Editing a nanobody against a Sulfuricurvum chemoreceptor zinc-binding protein

The target is a chemoreceptor zinc-binding domain-containing protein from Sulfuricurvum: MNDIIRDAHSRFTEISRLLQAEAGGEQSYFVHLSEATQNAYVVMNEGMCENTTVCHECAAHRDFLQSMIGIVEDLASGAPLSAAYQTALESYRRKVGEILTKIEGAIASM

Starting nanobody, numbered sequentially along its chain: QVQLVESGGGLVQAEGSLRLSCLVSGDASDGEFHGWYRQAPGKQREFVARILDSDSAVYADSVRGRFTISKDNSKKTLYLQMGSLQPEDTAVYYCRLIINFFYWGQGTQVTVSS

Co-folded model of the target and the binder:
Amino acid sequence: MNDIIRDAHSRFTEISRLLQAEAGGEQSYFVHLSEATQNAYVVMNEGMCENTTVCHECAAHRDFLQSMIGIVEDLASGAPLSAAYQTALESYRRKVGEILTKIEGAIASM
Amino acid sequence: QVQLVESGGGLVQAEGSLRLSCLVSGDASDGEFHGWYRQAPGKQREFVARILDSDSAVYADSVRGRFTISKDNSKKTLYLQMGSLQPEDTAVYYCRLIINFFYWGQGTQVTVSS
Repeated sequence: MNDIIRDAHSRFTEISRLLQAEAGGEQSYFVHLSEATQNAYVVMNEGMCENTTVCHECAAHRDFLQSMIGIVEDLASGAPLSAAYQTALESYRRKVGEILTKIEGAIASM
Repeated sequence: QVQLVESGGGLVQAEGSLRLSCLVSGDASDGEFHGWYRQAPGKQREFVARILDSDSAVYADSVRGRFTISKDNSKKTLYLQMGSLQPEDTAVYYCRLIINFFYWGQGTQVTVSS
């Protein structure tokens, strides 16, 4: 349980760093973000959502990550960074902050 | 399990047209029809088009104005209407569905001769 929670913290911390460092849509940046998003999804879907009650909204966070996998992979494959994608990435940044706050609260309680 | 079957490819002359189809079967969500990608020999797979929830679409700059993506939820089918085809459009075309990671079809070959 504690290893799963710390792994999730590591994965979302990586995504947070990538999203805050985003500077203009290099394709290699989106490839890295896509890999990080996929890794976080696996930790949520197979680890946290099945093995903990740390996040009561875990299924919703998982489903959100699934939708972000699609968006980020489009960009990693050369999709233009349209206003719709920019809006989606801003929502992603905000959601990651929410997820990290809950995970960090759980870690503090351990 | 989800399966994707692309069809409609073939050999066509430049300035010609093709309509690609992608049939989705299995336990897939109908609301998650997604997009078309393509891969030419020796190149990385590239984005072609995606349909959004509002039925608006995003296109790669290289195909905008020539290609149209659409869907028919009752047939569980995603379409790509390709017009004004050029030799540089030659590739294997893949449809994609985003459920439980990445579902890719087998692809359909499009060859545009000059």

All structures and binding effects here are computed predictions, not measurements.

1. Q: Is Ser56Val/Phe101Arg/Phe102His predicted to harm or help the complex, with the starting binder as the reference?

A: Harm it. In the binder's CDR3 loop, Phe101 packs against target Gln38, Tyr41 and Ile69, whereas Arg101 only grazes target Gln66. Binder His102 reaches target Ile69 and binder Arg96 gains a salt bridge to target Glu73, but these probably cannot repay the lost aromatic packing. Binder position 56 makes no lasting contact either way. The reference stays.

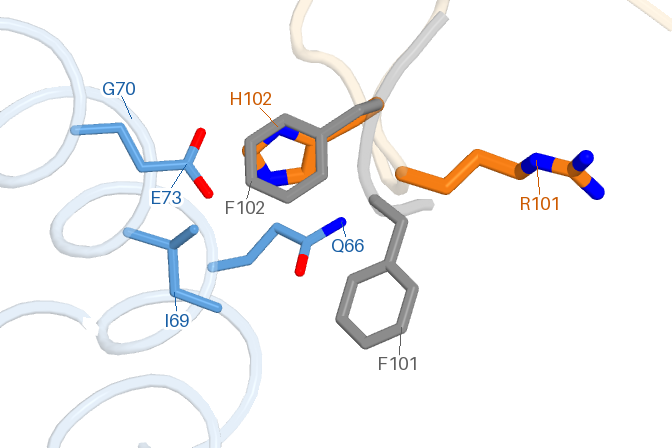
Phe102His and Phe101Arg near target Gln66, Ile69, Gly70 and Glu73 (blue), with old side chains gray, new ones orange and the old binder overlaid on the new pose. Dashes in these pictures mark polar contacts in a single prediction; the text goes by what most predictions agree on, which may be fewer bonds.

2. Q: A quick check on Arg50Gln/Ile98Leu/Phe102Ile: gain, loss or wash?

A: A large predicted loss, with no reliable docking arrangement. In the reference, binder Arg50 in CDR2 forms a salt bridge with target Asp74, and binder Ile98 rests on target Gly70. Neutral glutamine cannot supply that charge pairing, a plausible cause, though the three edits cannot be separated. None is kept.

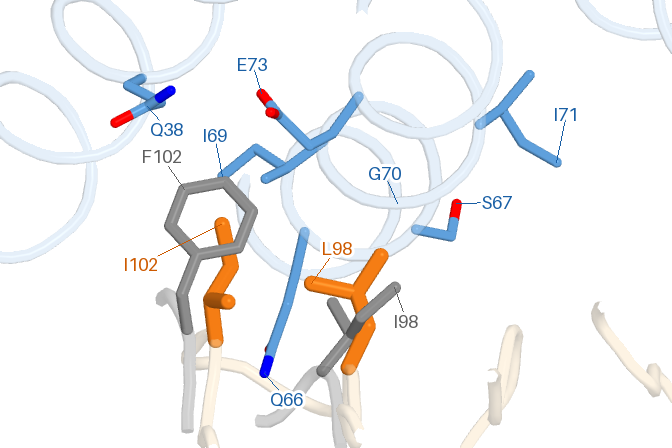
Ile98Leu and Phe102Ile, superimposed on the earlier pose, near target Gln38, Gln66, Ile69 and Gly70.

3. Q: True or false: Val58Leu/Ile98Arg/Phe102Gln weakens predicted binding.

A: False; it hardly shifts. In the binder's CDR2, Leu58 keeps valine's contact with target Tyr85 and trades Pro80 for Ala84. Binder Arg98 leaves target Gly70 and only brushes Gln66, and binder Gln102 has no steady partner. Meanwhile binder His34 gains packing on target Gly70 and Asp74, with a hydrogen bond to the latter. Gains and losses may cancel, and the reference stands.

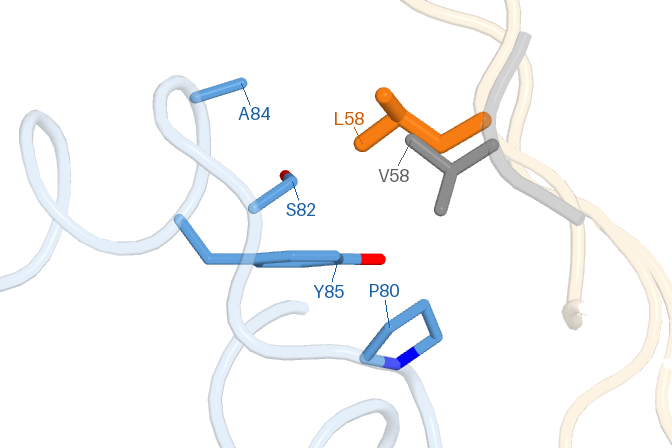
Val58Leu beside target Pro80, Ser82, Ala84 and Tyr85.

4. Q: Is Arg96Glu/Ile98Asn/Phe102Asn expected to weaken or strengthen the association?

A: Weaken it. Binder Arg96 lies against target Glu73, but Glu96 makes no stable contact, as might be expected of two negative charges. Binder Asn98 swaps isoleucine's packing on target Gly70 for glancing contacts, and binder Asn102 loses phenylalanine's faint touch on target Gln38. The edits are dropped.

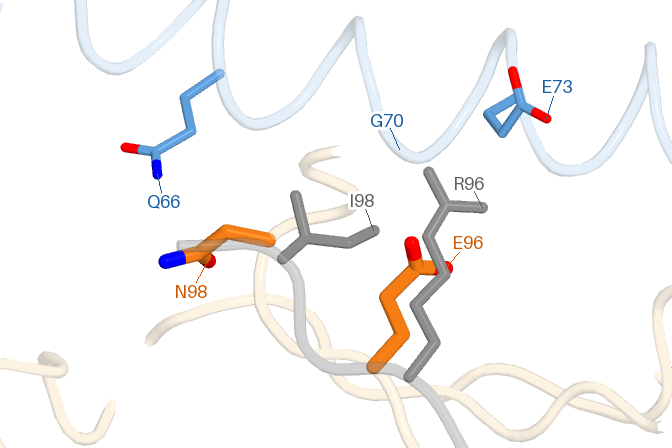
Ile98Asn and Arg96Glu facing target Gln66, Gly70 and Glu73.

5. Q: With Arg50Lys/Phe101Leu/Phe102Ser, would the modelled binder hold on more firmly?

A: No, less firmly. Binder Lys50 preserves the salt bridge to target Asp74 but lacks arginine's packing there. Binder Leu101 keeps target Tyr41 and Ile69 while losing Gln38, and binder Ser102 finds no partner. Although binder Arg96 gains a salt bridge to target Glu73, the smaller side chains seem to cover too little surface. The reference is unchanged.

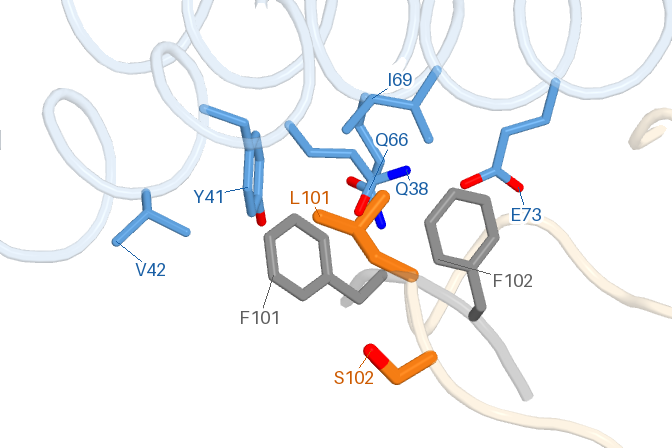
Phe101Leu and Phe102Ser near target Gln38, Tyr41, Gln66 and Ile69.

6. Q: Does Leu52Phe/Phe101Thr/Phe102His harm or help the predicted complex?

A: It helps. In the binder's CDR2, Leu52 has no steady contact, but the larger Phe52 packs on target Ala84 and Tyr85. Binder Thr101 gives up phenylalanine's packing for a hydrogen bond to target Gln66. Binder His102 bonds to that residue's backbone and packs against it and target Ile69.

Elsewhere, binder His34 engages target Gly70 and Asp74, binder Arg96 pairs with target Glu73, and binder Ile98 leaves target Gly70. His102 also appears in the unsuccessful step 1, so the credit belongs to the combination, which becomes the reference.

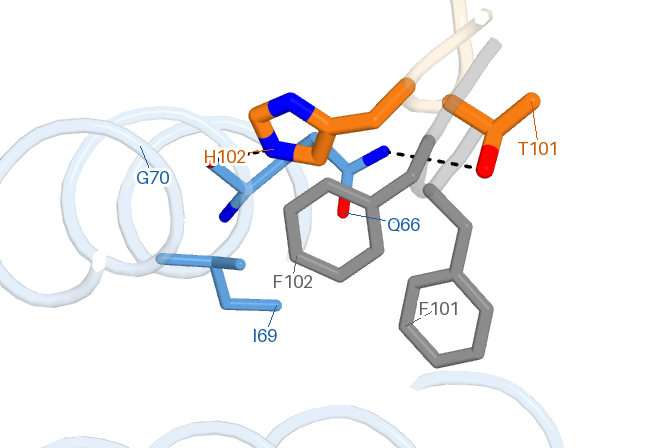
Phe102His and Phe101Thr by target Gln66, Ile69 and Gly70, with the old binder overlaid on the new pose.

7. Q: Is His34Leu/Thr101Arg/His102Tyr a gain, a loss or a wash?

A: A predicted loss. Leu34, in the binder's CDR1, gives up histidine's contacts with target Gly70 and Asp74. Binder Arg101 and Tyr102 both lose hydrogen bonds to target Gln66, although the tyrosine still packs on target Ile69. The missing polar contacts may outweigh new packing between binder Phe47 and target Pro80. The step 6 design remains the reference.

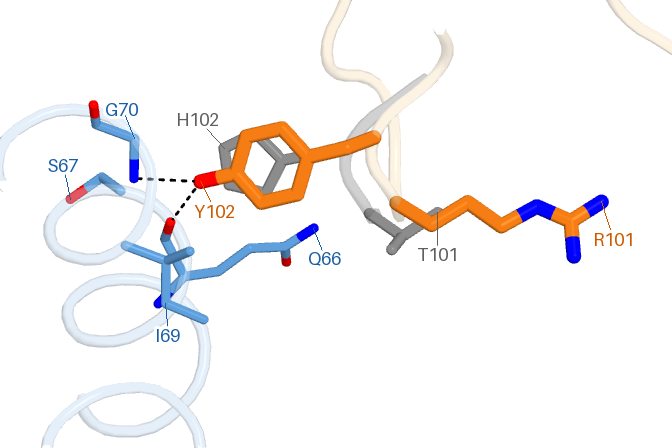
His102Tyr and Thr101Arg next to target Gln66, Ser67, Ile69 and Gly70.

8. Q: True or false: Tyr59Asn/Thr101Ala/His102Tyr lowers the expected affinity.

A: False; it stays about level. Binder Ala101 loses threonine's hydrogen bond to target Gln66. This time, however, binder Tyr102 bonds to the backbone of target Gln66 and Gly70 and packs on Ile69 and Gly70, which may compensate. Binder position 59 only skims target Pro80 with either side chain. Nothing is carried forward.

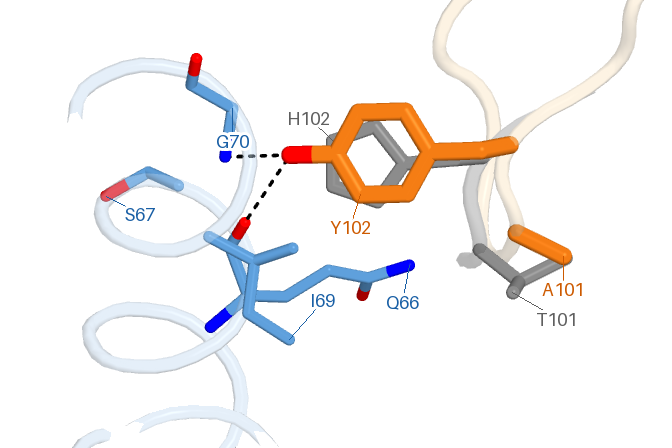
His102Tyr and Thr101Ala alongside target Gln66, Ser67, Ile69 and Gly70.

9. Q: Does Ser56Val/Ala57Thr weaken or strengthen the computed association?

A: It strengthens it, though the contacts hardly explain why. Neither original CDR2 residue has a steady partner; afterwards binder Val56 just brushes target Ala84 and binder Thr57 still has none. Both new side chains branch close to the backbone and might steady the loop, but that is conjecture. Both edits join the reference.

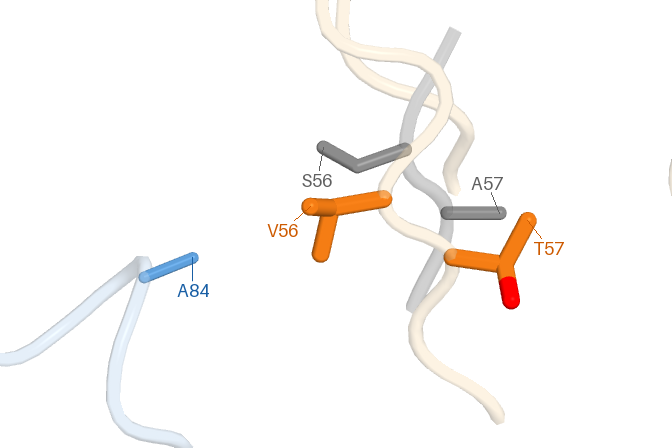
Ser56Val and Ala57Thr near target Ala84.

10. Q: Would Phe52Met/Val58Glu/Asn100Arg give a firmer predicted hold?

A: No, a far weaker one, with no dependable pose. In the reference, binder Phe52 packs on target Ile71, Ala84 and Tyr85, and binder Val58 on target Pro80 and Tyr85. Removing a ring and adding a charge probably suits this largely nonpolar patch poorly. The edit to binder Asn100, which has a backbone hydrogen bond to target Gln66, may also contribute. All are discarded.

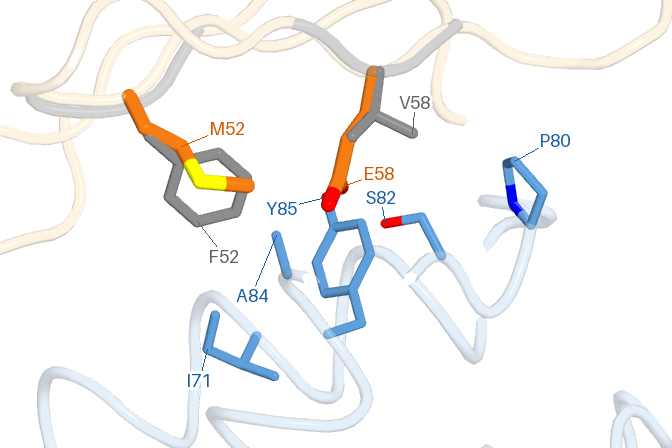
Phe52Met and Val58Glu, placed on the earlier pose, by target Ile71, Pro80, Ala84 and Tyr85.

11. Q: Is Phe52Leu/Arg96Lys/Asn100Gln harmful or helpful in the model?

A: Very harmful. Binder Leu52 loses target Ile71 and scarcely reaches Ala84 and Tyr85. Binder His34 also lets go of target Gly70 and Asp74, while binder Phe33 picks up target Ile71. Binder Lys96 keeps the salt bridge to target Glu73, and binder Gln100 keeps the backbone bond to target Gln66. The missing ring at 52 is therefore the likeliest cause, although it is not tested alone. The reference holds.

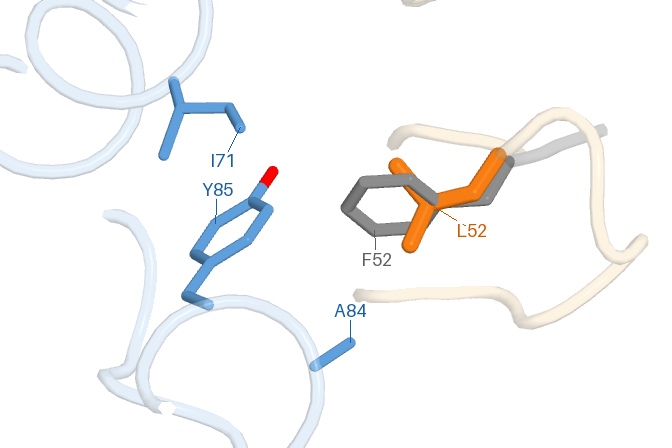
Phe52Leu opposite target Ile71, Ala84 and Tyr85.

12. Q: What about Arg50Phe/Val58Ala/Tyr59Val: gain, loss or wash?

A: A large predicted loss, and the binder finds no convincing placement. Binder Phe50 cannot form arginine's salt bridge to target Asp74, and binder Ala58 offers less surface than valine to target Pro80 and Tyr85. Either could matter more than replacing binder Tyr59, which only grazes target Pro80. The edits are set aside.

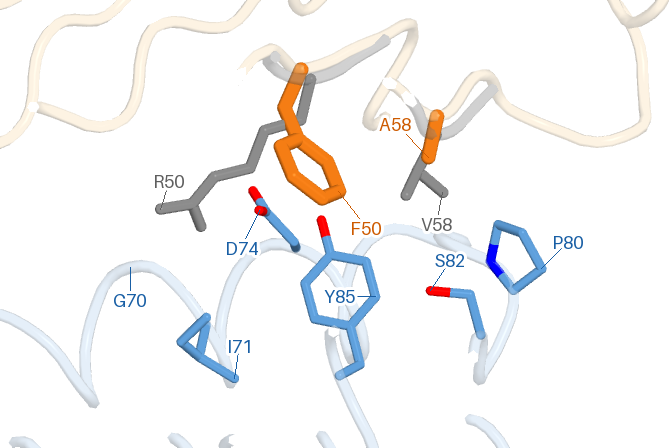
Arg50Phe and Val58Ala, superimposed on the earlier pose, near target Asp74, Pro80 and Tyr85.

13. Q: True or false: Val58Tyr/Arg96His makes for a weaker predicted binder.

A: True, much weaker, with no trustworthy pose. Tyrosine may be too bulky where binder Val58 meets target Pro80 and Tyr85, even though leucine is accommodated in step 3. Histidine is shorter than arginine and mostly uncharged, so it is an unlikely substitute in binder Arg96's salt bridge to target Glu73. Neither edit is kept.

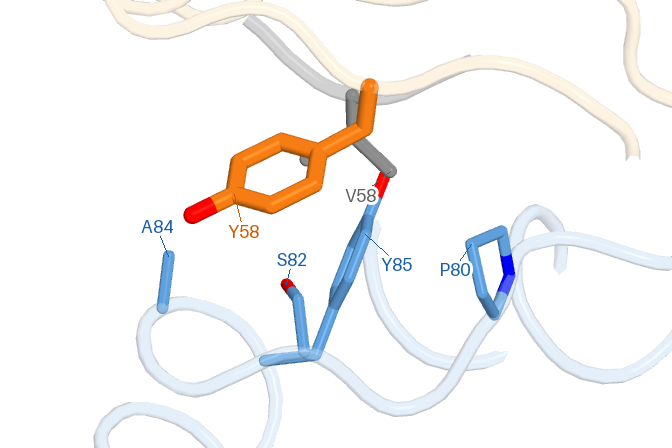
Val58Tyr against target Pro80, Ser82, Ala84 and Tyr85.

14. Q: Should Gly31Ile/His34Leu/Ile98Leu weaken or strengthen the modelled association?

A: Strengthen it, for reasons the contacts leave unclear. Binder Ile31, like the glycine, has no steady partner, and binder Leu98 packs on target Gln66 as isoleucine does in the reference. Binder Leu34 again forfeits target Gly70 and Asp74, so histidine's contacts appear dispensable here.

The binder may settle a little differently: its Phe47 gains target Pro80 and its Val58 gains target Ser82, while its Tyr37 loses packing on target Ser77 and a bond to the Asp74 backbone. All three edits enter the reference.

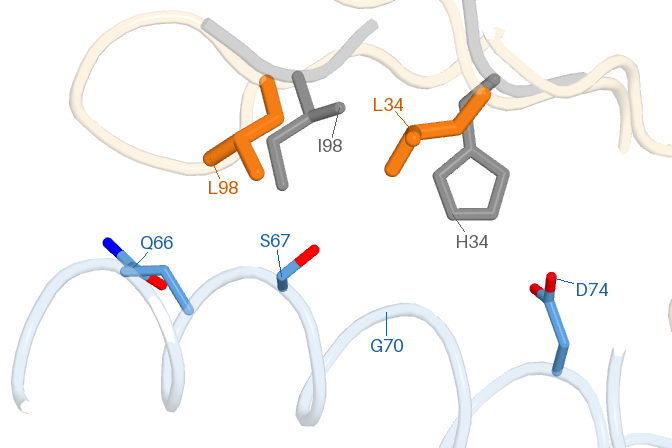
Ile98Leu and His34Leu near target Gln66, Ser67, Gly70 and Asp74.

15. Q: Would the binder be expected to grip more firmly with Arg50Tyr/Asn100Tyr?

A: No, far less firmly, and its placement becomes uncertain. Binder Tyr50 has no positive charge for target Asp74, and every variant with a neutral residue here fails to dock convincingly. Replacing binder Asn100 could also disturb its backbone bond to target Gln66. The reference stays.

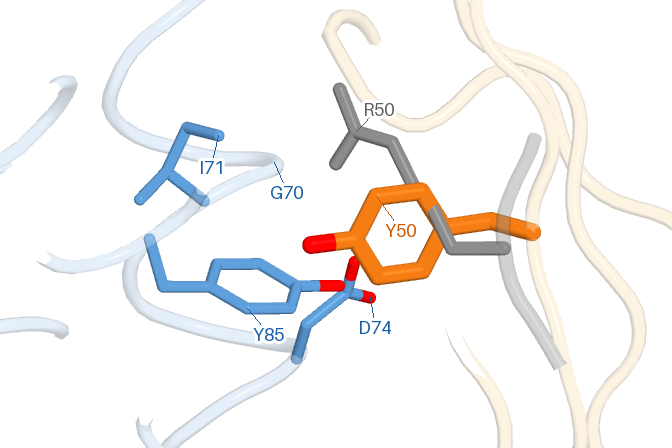
Arg50Tyr, placed on the earlier pose, by target Gly70, Ile71, Asp74 and Tyr85.

16. Q: Is Arg96Asn/Leu98Ser/His102Trp predicted to be harmful or helpful?

A: Very harmful, and the binder shifts position. Its Asn96 loses the salt bridge to target Glu73, and its Ser98 leaves target Gln66 to hydrogen bond with target Lys95. Binder Trp102 abandons target Gln66 and Ile69 for Ala60, His61, Phe64 and Lys95. Contacts with target Pro80 and Ser82 also go, as does binder Asn100's bond to target Gln66. The new contacts apparently cannot replace the old, and the edits are rejected.

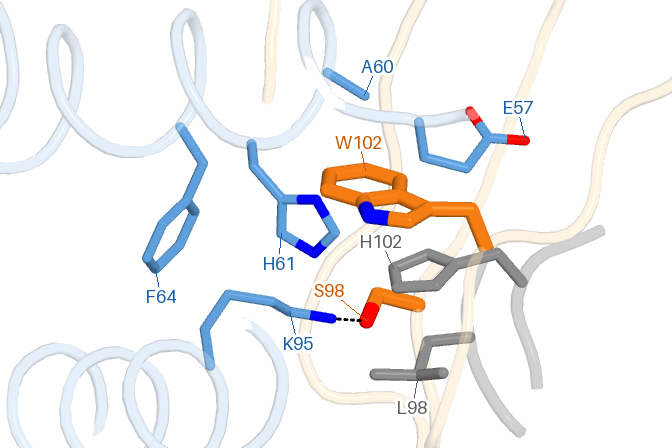
His102Trp and Leu98Ser near target Ala60, His61, Phe64 and Lys95, with the old binder overlaid on the new pose.

17. Q: Does Val56Glu/Leu98Ile/Thr101Gly come out as a gain, a loss or a wash?

A: A predicted loss. Binder positions 56 and 101 keep their faint contacts with target Ala84 and Gln66, respectively. Binder Ile98 adds target Gly70, and binder Phe47 adds target Gly78. However, binder Asn100 loses its backbone bond to target Gln66, perhaps because the neighboring glycine loosens CDR3. The reference is retained.

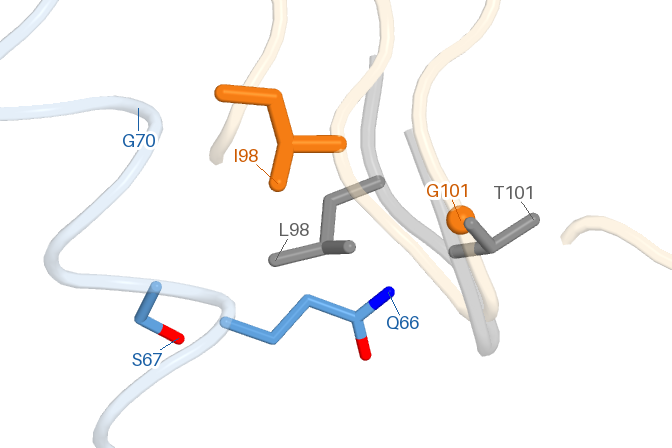
Leu98Ile and Thr101Gly beside target Gln66, Ser67 and Gly70.

The best design overall is the reference from step 14, carrying Gly31Ile/His34Leu/Leu52Phe/Ser56Val/Ala57Thr/Ile98Leu/Phe101Thr/Phe102His. It has a confidently modelled interface and is predicted to bind far better than the start.

Final sequence: QVQLVESGGGLVQAEGSLRLSCLVSGDASDIEFLGWYRQAPGKQREFVARIFDSDVTVYADSVRGRFTISKDNSKKTLYLQMGSLQPEDTAVYYCRLLINTHYWGQGTQVTVSS

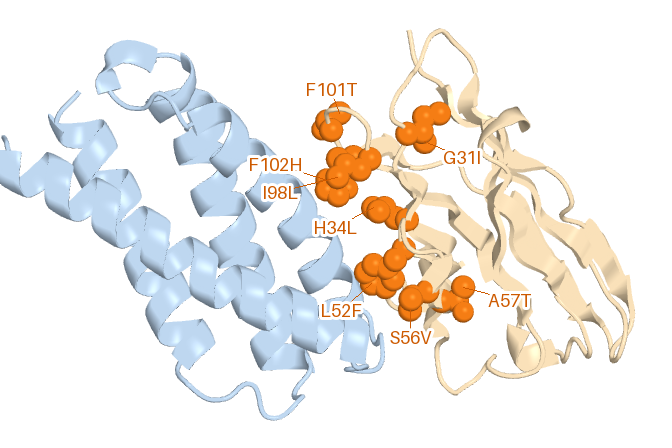
The whole final complex, with the target pale blue, the binder pale orange and side chains that differ from the start as orange spheres.

What does this target want from a binder? The predictions favor arginines at binder positions 50 and 96, paired with target Asp74 and Glu73. They favor phenylalanine at binder 52, over target Ile71, Ala84 and Tyr85, and a medium aliphatic residue such as valine at binder 58, against target Pro80, Ser82 and Tyr85. The binder's framework contributes Tyr37, hydrogen bonded to target Asp74, and Phe47, which covers target Asp74, Ser77, Ala79 and Pro80 and bonds to Ser77 backbone to backbone.

Around target Gln66, the favored binder has Leu98 for packing, Asn100 with its backbone bond, and a small residue such as threonine at 101. At binder 102, histidine or perhaps tyrosine can both hydrogen bond and pack on target Ile69.

The predictions argue against replacing either arginine, even with lysine, or removing the ring at binder 52. They also disfavor charged, tiny or bulky residues at binder 58, substitutions of Asn100, arginine or glycine at 101, and tryptophan at 102. Because every step combines edits, these preferences are inferences from groups of changes.